# Side-chain replacements in a nanobody against 3-dehydroquinate dehydratase

The chemical problem on bacterial 3-dehydroquinate dehydratase is that the site mixes very different surfaces. Methionines and phenylalanines lie among charged and polar side chains, and a glutamine-rich loop offers both side-chain and backbone hydrogen bonding. A binder has to cover the greasy parts without stranding polar groups that would otherwise be satisfied by water.

Target sequence: MAKKQIEPGTKPLICTPLVGTTKELIFEQLQQVLSKRPDVIEWRADFFQDIANTDAVVAIAKQIQALCGDAPLIFTIRSQFEGGQPIALSDAEVIELDAAICKAAAAEYVDCELRNDLQRINKLRQAASQSGTKIIGSFHNFHQTPSRADIVNKLAEAAEKQLDVAKVAVMPQTLEDVLTLLSATLEAKSRLSIPLITMSMGKYGMVSRMIGGVFGTSLTFAVGAQASAPGQVPIEELRTVLQTVENTMGN

Starting nanobody (VHH): EVQLVESGGGLVQPGGSLRLSCAASGRINSIGSLGWYRQAPGKGRELVAGINIRNGGTGYADSVKGRFTISRDNAKNTLYLQMNSLRPEDTAVYYCAFQKIIEGFGPLELEFYWGQGTLVTVSS

Numbering runs sequentially along each chain rather than following an antibody scheme. All structures and outcomes here come from computed predictions, not binding measurements. Each variant is built on the incumbent, meaning the best design so far, and compared with it. Replacements are always in the binder.

## Gly32Phe + Glu103Ala

When this pair is modeled, the complex with the target is destabilized. In CDR1, Gly32 only grazes target Gln85, whereas Phe32 packs against Thr21, Phe47 and Gln85. In CDR3, position 103 loses its backbone hydrogen bonds to target Ser228 and Gln232. Packing improves in places, but binder Ile31 leaves target Phe47 and binder Asn52 loses its bond to Gln85. The new ring may crowd its neighbors, though the two replacements cannot be judged separately.

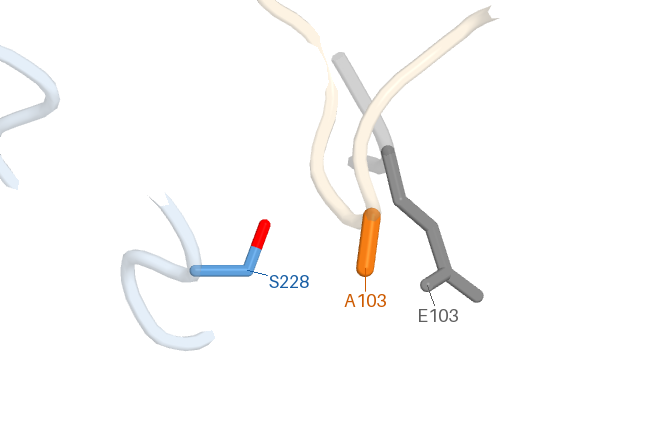
Glu103Ala near target Ser228, with the old side chain in gray, the new one in orange and target residues in blue. Dashes in these pictures mark polar contacts in a single prediction; a bond that most other predictions lack is treated as absent in the text.

## Gly59Asp

Expected effect on affinity, Gly59Asp: detrimental. The backbone of this CDR2 glycine hydrogen-bonds to target Gln80. Aspartate loses that bond and rests against Pro86 instead, while binder Ala61 picks up target Phe81. A carboxylate is costly to strip of water, and this one finds no polar partner to compensate, which probably explains the loss.

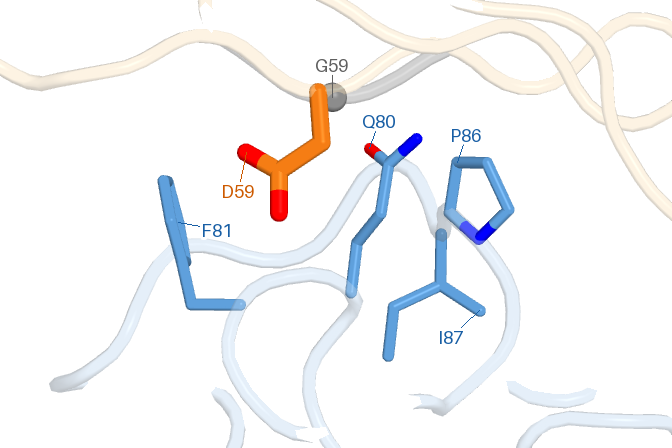
Gly59Asp with target Gln80, Phe81, Pro86 and Ile87.

## Gly32Thr

Against the target, the Gly32Thr form is predicted to perform worse than the incumbent. Threonine turns a glancing contact with target Gln85 into a hydrogen bond. However, binder Asn52 trades Gln85 for the backbone of Pro86, and binder Ile31 and Leu110 come off target Phe47 and Gly83. Ile31 and Asn52 suffer the same losses in the Phe32 variant, suggesting that a side chain here disturbs the surrounding fit.

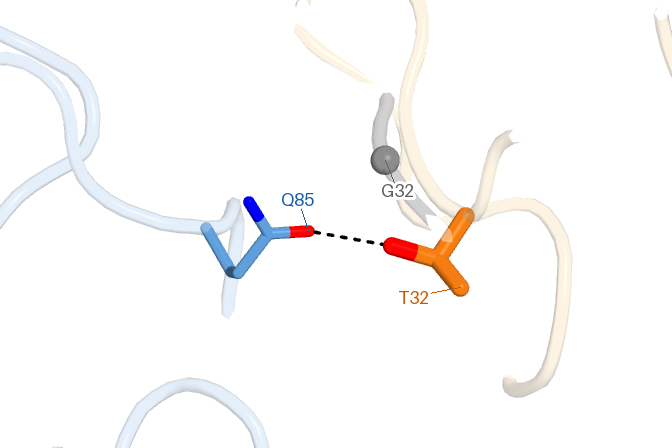
Gly32Thr beside target Gln85.

## Gln99Arg

Swap in Gln99Arg and the nanobody ends up a stronger binder in the prediction. At the base of CDR3, glutamine hydrogen-bonds to target Gln85, while arginine bonds to the backbone of Gln80. Its long side chain ends in a good donor group, which plausibly suits the carbonyls of this loop. Further along CDR3, Pro107 shifts from target Val19 to Phe221, and Leu108 from Phe221 to Val19 and Phe47. Arg99 is carried forward.

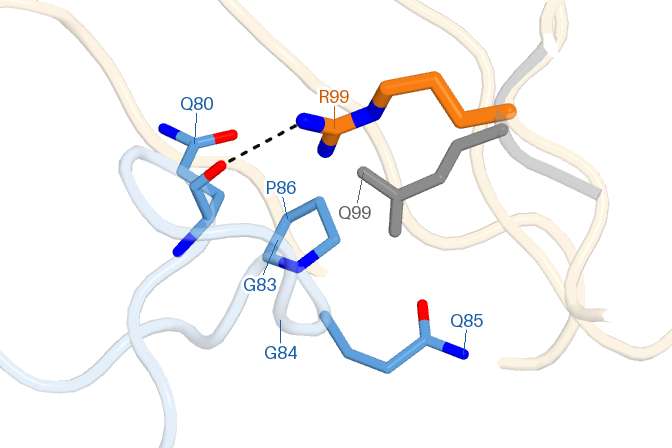
Gln99Arg with target Gln80, Gly83, Gly84, Gln85 and Pro86.

## Arg99Glu + Ile102Val

The computed verdict on Arg99Glu + Ile102Val is greatly reduced binding. Neither new residue keeps a steady contact. Position 99 loses the backbone of target Gln80, and position 102, also in CDR3, loses Ser228 and Ala229. Binder Gly50 drops its bond to Gln80 too. Glutamate cannot donate to a carbonyl and valine has less reach than isoleucine, so either could contribute.

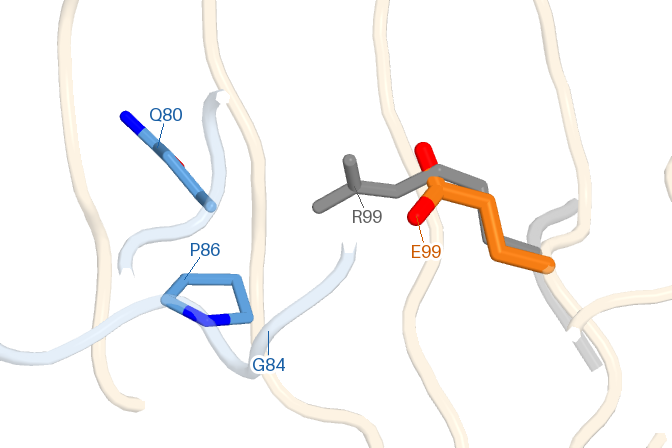
Arg99Glu with target Gln80, Gly84 and Pro86.

## Pro107Tyr

Modeling Pro107Tyr gives a more stable complex. This CDR3 proline lies against target Arg209 and Phe221. Tyrosine reaches into a pocket formed largely by the target's strands, packing against Lys167, Ala169, Met199, Met201 and Phe221 and hydrogen-bonding to His140 and Lys167. The likely reason is a double match: a ring for the nonpolar walls and a hydroxyl for the polar groups among them. Tyr107 joins the incumbent.

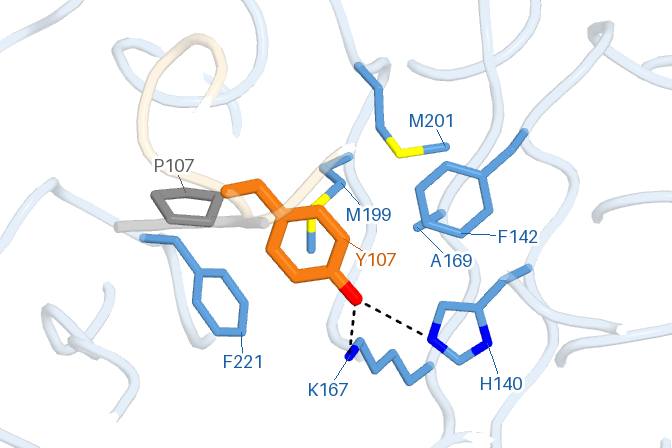
Pro107Tyr among target His140, Phe142, Lys167, Ala169, Met199, Met201 and Phe221.

## Ile31Leu + Gly59Asn

Predicted effect on affinity, Ile31Leu + Gly59Asn: beneficial. By now Ile31 in CDR1 merely brushes target Gln85, whereas leucine packs on Phe47 and bonds to Gln85 through its backbone. Asn59 keeps glycine's backbone bond to target Gln80, adds a side-chain bond to it, packs against Gln80 and Pro86, and bonds to the backbone of Ile87 and Leu89.

Unlike the similarly sized aspartate, asparagine is neutral and can both donate and accept, which may be why it fits this loop. The gain belongs to the pair, and both replacements are kept.

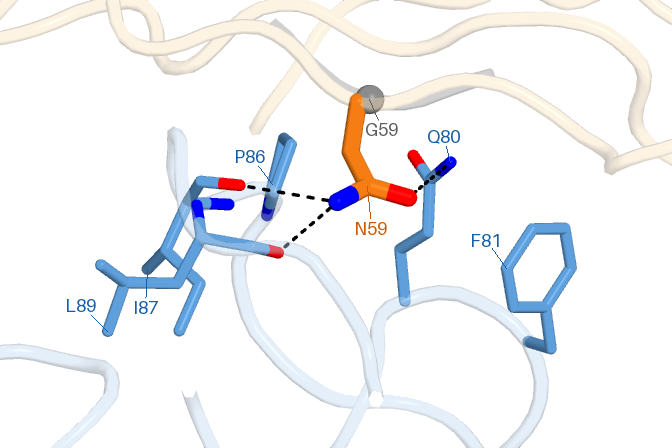
Gly59Asn with target Gln80, Phe81, Pro86, Ile87 and Leu89.

## Asn59Thr + Phe105Tyr

The Asn59Thr + Phe105Tyr form is predicted to perform far worse than the incumbent. Threonine packs against target Gln80 and Phe81 but makes none of asparagine's hydrogen bonds, and binder Gly50 also lets go of Gln80. In CDR3, Phe105 sits in a mostly nonpolar patch of target Met206, Arg209, Met210, Val233 and Leu238. Tyrosine moves to Gly202, Lys203 and Gly231, with a backbone bond to Arg209. A polar network and a hydrophobic contact go together, so neither can take all the blame.

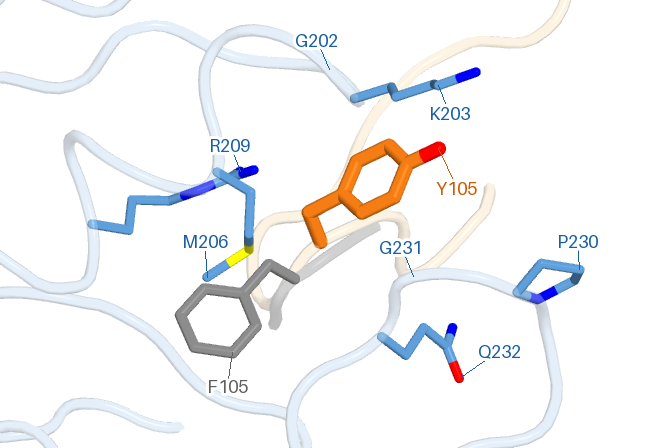
Phe105Tyr with target Gly202, Lys203, Met206, Arg209 and Gly231.

## Gly32His + Gly50Ser

Swap in Gly32His + Gly50Ser and the result is a much weaker predicted binder. In the incumbent, Gly32 skims target Gln85, and Gly50 in CDR2 bonds to Gln80 through its backbone. The variant cannot be placed reliably on the target, so there are no trustworthy new contacts to interpret. Crowding at either glycine is only a guess.

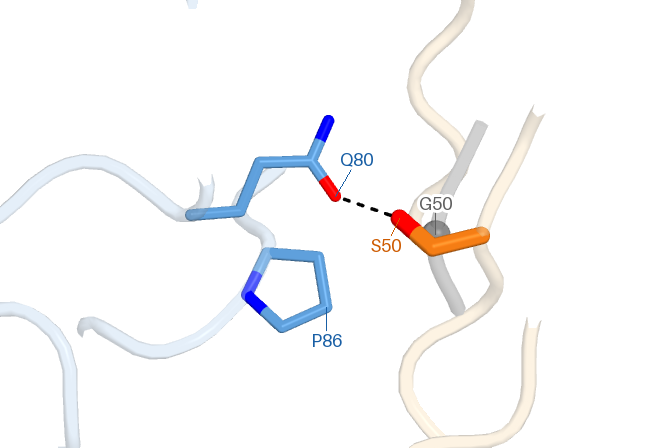
Gly50Ser near target Gln80 and Pro86.

## Ile101Pro + Leu110Gly

The modeled verdict on Ile101Pro + Leu110Gly is sharply reduced binding. Within CDR3, Ile101 covers target Phe47, and Leu110 covers Gly83 and Phe142. Neither replacement holds a steady contact. The binder shifts on the target, and its Gly50 and Asn59 lose their backbone bonds to Gln80. Lost hydrophobic packing is a likely cause, although proline and glycine may also reshape the loop.

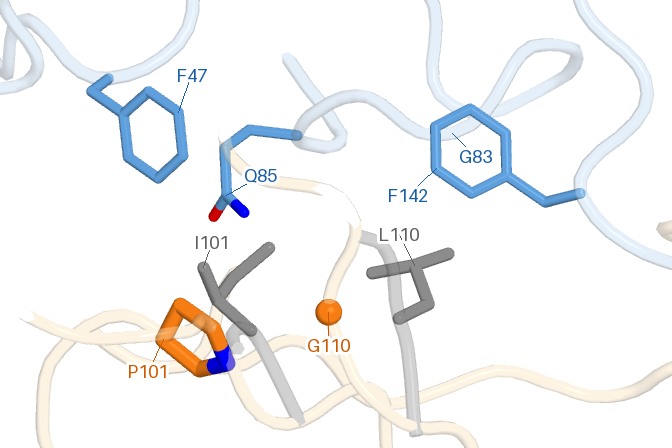
Ile101Pro and Leu110Gly with target Phe47, Gly83, Gln85 and Phe142.

## Tyr107Pro

When the reversion Tyr107Pro is modeled, the complex is destabilized. Proline still touches target His140, Ala169, Met199 and Met201, but it loses the packing on Lys167 and Phe221 and the hydrogen bonds to His140 and Lys167. This agrees with the forward replacement and suggests that partly occupying the pocket is not enough.

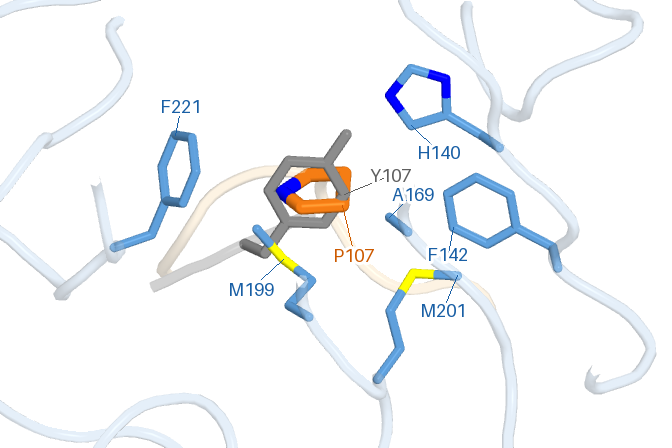
Tyr107Pro, with the old binder laid onto the new pose, among target His140, Phe142, Ala169, Met199, Met201 and Phe221.

## Ser33Asp

Expected effect on affinity, Ser33Asp: strongly detrimental. Both residues pack against target Pro86 from CDR1, so the visible damage lies elsewhere. Binder Asn59 loses its hydrogen bonds and packing with target Gln80, and a new bond from binder Arg54 to Gln85 does not compensate. A larger, charged group in this spot probably disrupts the polar network next door.

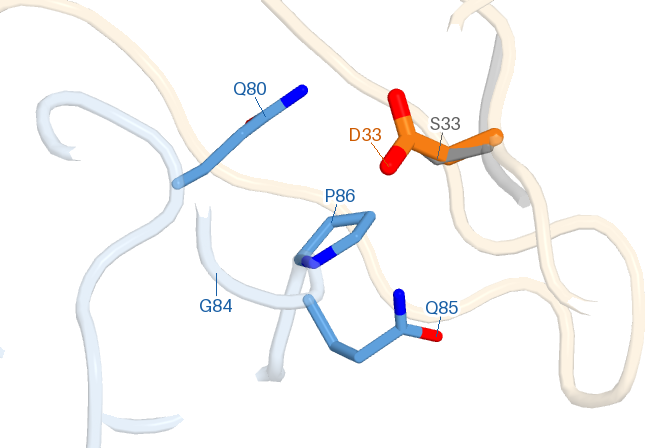
Ser33Asp with target Gln80, Gly84, Gln85 and Pro86.

## Leu31Tyr

Against the target, the Leu31Tyr form is predicted to perform on a par with the incumbent. Tyrosine preserves the packing on target Phe47 and the backbone bond to Gln85, and also reaches Thr21. There seems to be room for a ring, but the extra contact brings no clear benefit. Leu31 stays.

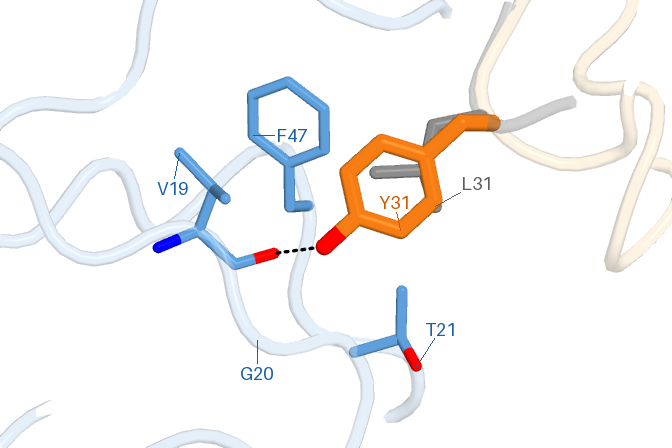
Leu31Tyr with target Val19, Gly20, Thr21 and Phe47.

## Tyr107Ile

Swap in Tyr107Ile and the nanobody ends up a weaker binder in the model. Isoleucine packs against target Phe142, Lys167 and Met199, but gives up Ala169, Met201 and Phe221 and cannot hydrogen-bond to His140 or Lys167. Binder Glu109 also comes off Met201. As with proline, hydrophobicity alone appears insufficient, though these variants do not separate the value of tyrosine's ring from that of its hydroxyl.

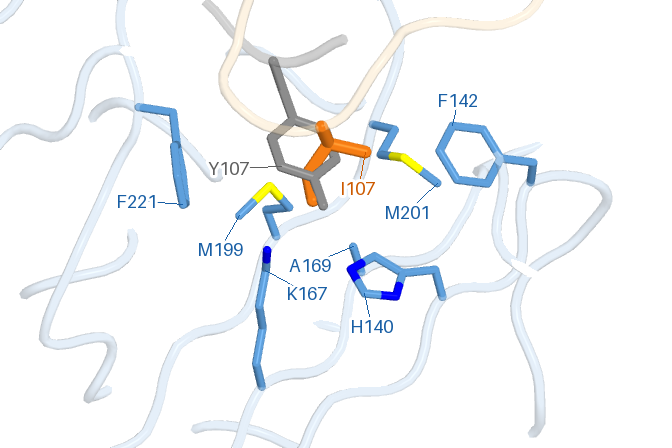
Tyr107Ile among target His140, Phe142, Lys167, Ala169, Met199, Met201 and Phe221.

## Gly57Phe

The computed verdict on Gly57Phe is essentially unchanged binding. This CDR2 glycine hardly reaches target Pro86, while phenylalanine lies against Ile87 and Ala88. Meanwhile, binder Leu108 loses contact with target Arg44. The gain and loss may cancel, or the new packing may simply be worth little. Gly57 is retained.

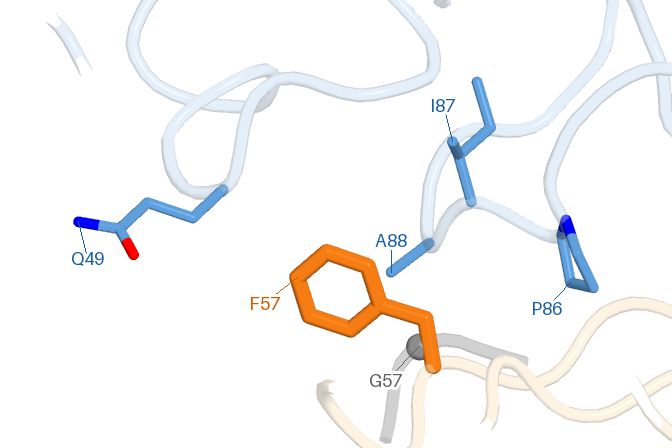
Gly57Phe with target Gln49, Pro86, Ile87 and Ala88.

## Phe105His

When Phe105His is modeled, the stability of the complex is about the same. Histidine keeps target Val233, gives up Met206, Arg209, Met210 and Leu238, and gains a backbone-to-backbone hydrogen bond with Ala222. That bond may offset the lost packing. The result also cautions against blaming the Asn59Thr + Phe105Tyr outcome on departure from this patch alone. Phe105 stays.

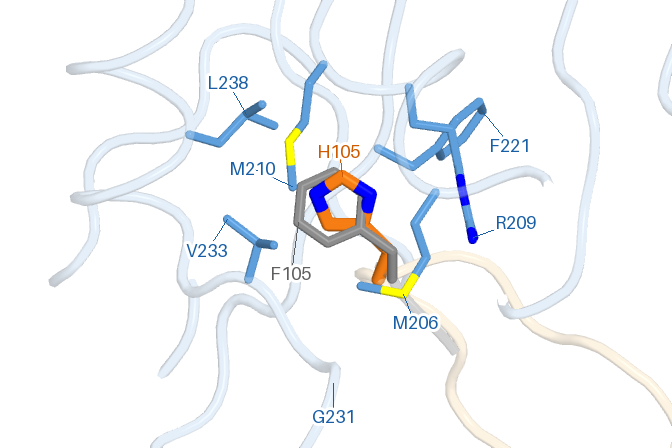
Phe105His with target Met206, Arg209, Met210, Phe221, Val233 and Leu238.

## The overall best design

The best design carries Ile31Leu + Gly59Asn + Gln99Arg + Pro107Tyr. Its predicted binding is far better than that of the starting nanobody, and its interface is modeled with confidence.

Final sequence: EVQLVESGGGLVQPGGSLRLSCAASGRINSLGSLGWYRQAPGKGRELVAGINIRNGGTNYADSVKGRFTISRDNAKNTLYLQMNSLRPEDTAVYYCAFRKIIEGFGYLELEFYWGQGTLVTVSS

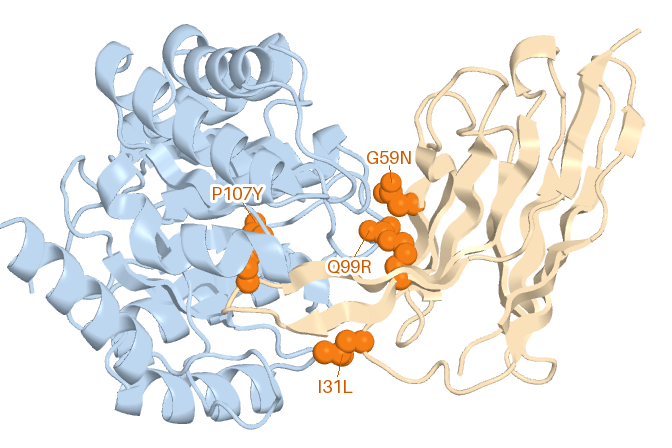
The whole final complex, with the target in pale blue, the binder in pale orange and side chains that differ from the start as orange spheres.

## What this target wants from a binder

The predictions favor anchoring in two regions. In the pocket around target His140 and Lys167, they favor tyrosine at binder position 107, which offers both packing and hydrogen bonds. Along the target loop from Gln80 to Leu89, they favor hydrogen-bond donors that reach the backbone: arginine at 99 and, on evidence from paired replacements, asparagine at 59.

Binder Leu31, Ile101 and Leu108 supply nonpolar cover for target Phe47, and Leu110 does so for Phe142. Binder Glu109 forms a salt bridge with target Arg209, though its value is untested. Tyrosine at 31, phenylalanine at 57 and histidine at 105 are each tolerated without a predicted gain.

The models argue against aspartate at 33 or 59, a side chain at 32, and proline or isoleucine at 107. Less certainly, because the replacements come in pairs, they disfavor glutamate at 99, serine at 50, and shrinking the hydrophobic residues at 101, 102 and 110. Above all, they favor preserving the hydrogen bonds to target Gln80, whose loss recurs among the variants with the weakest predicted binding.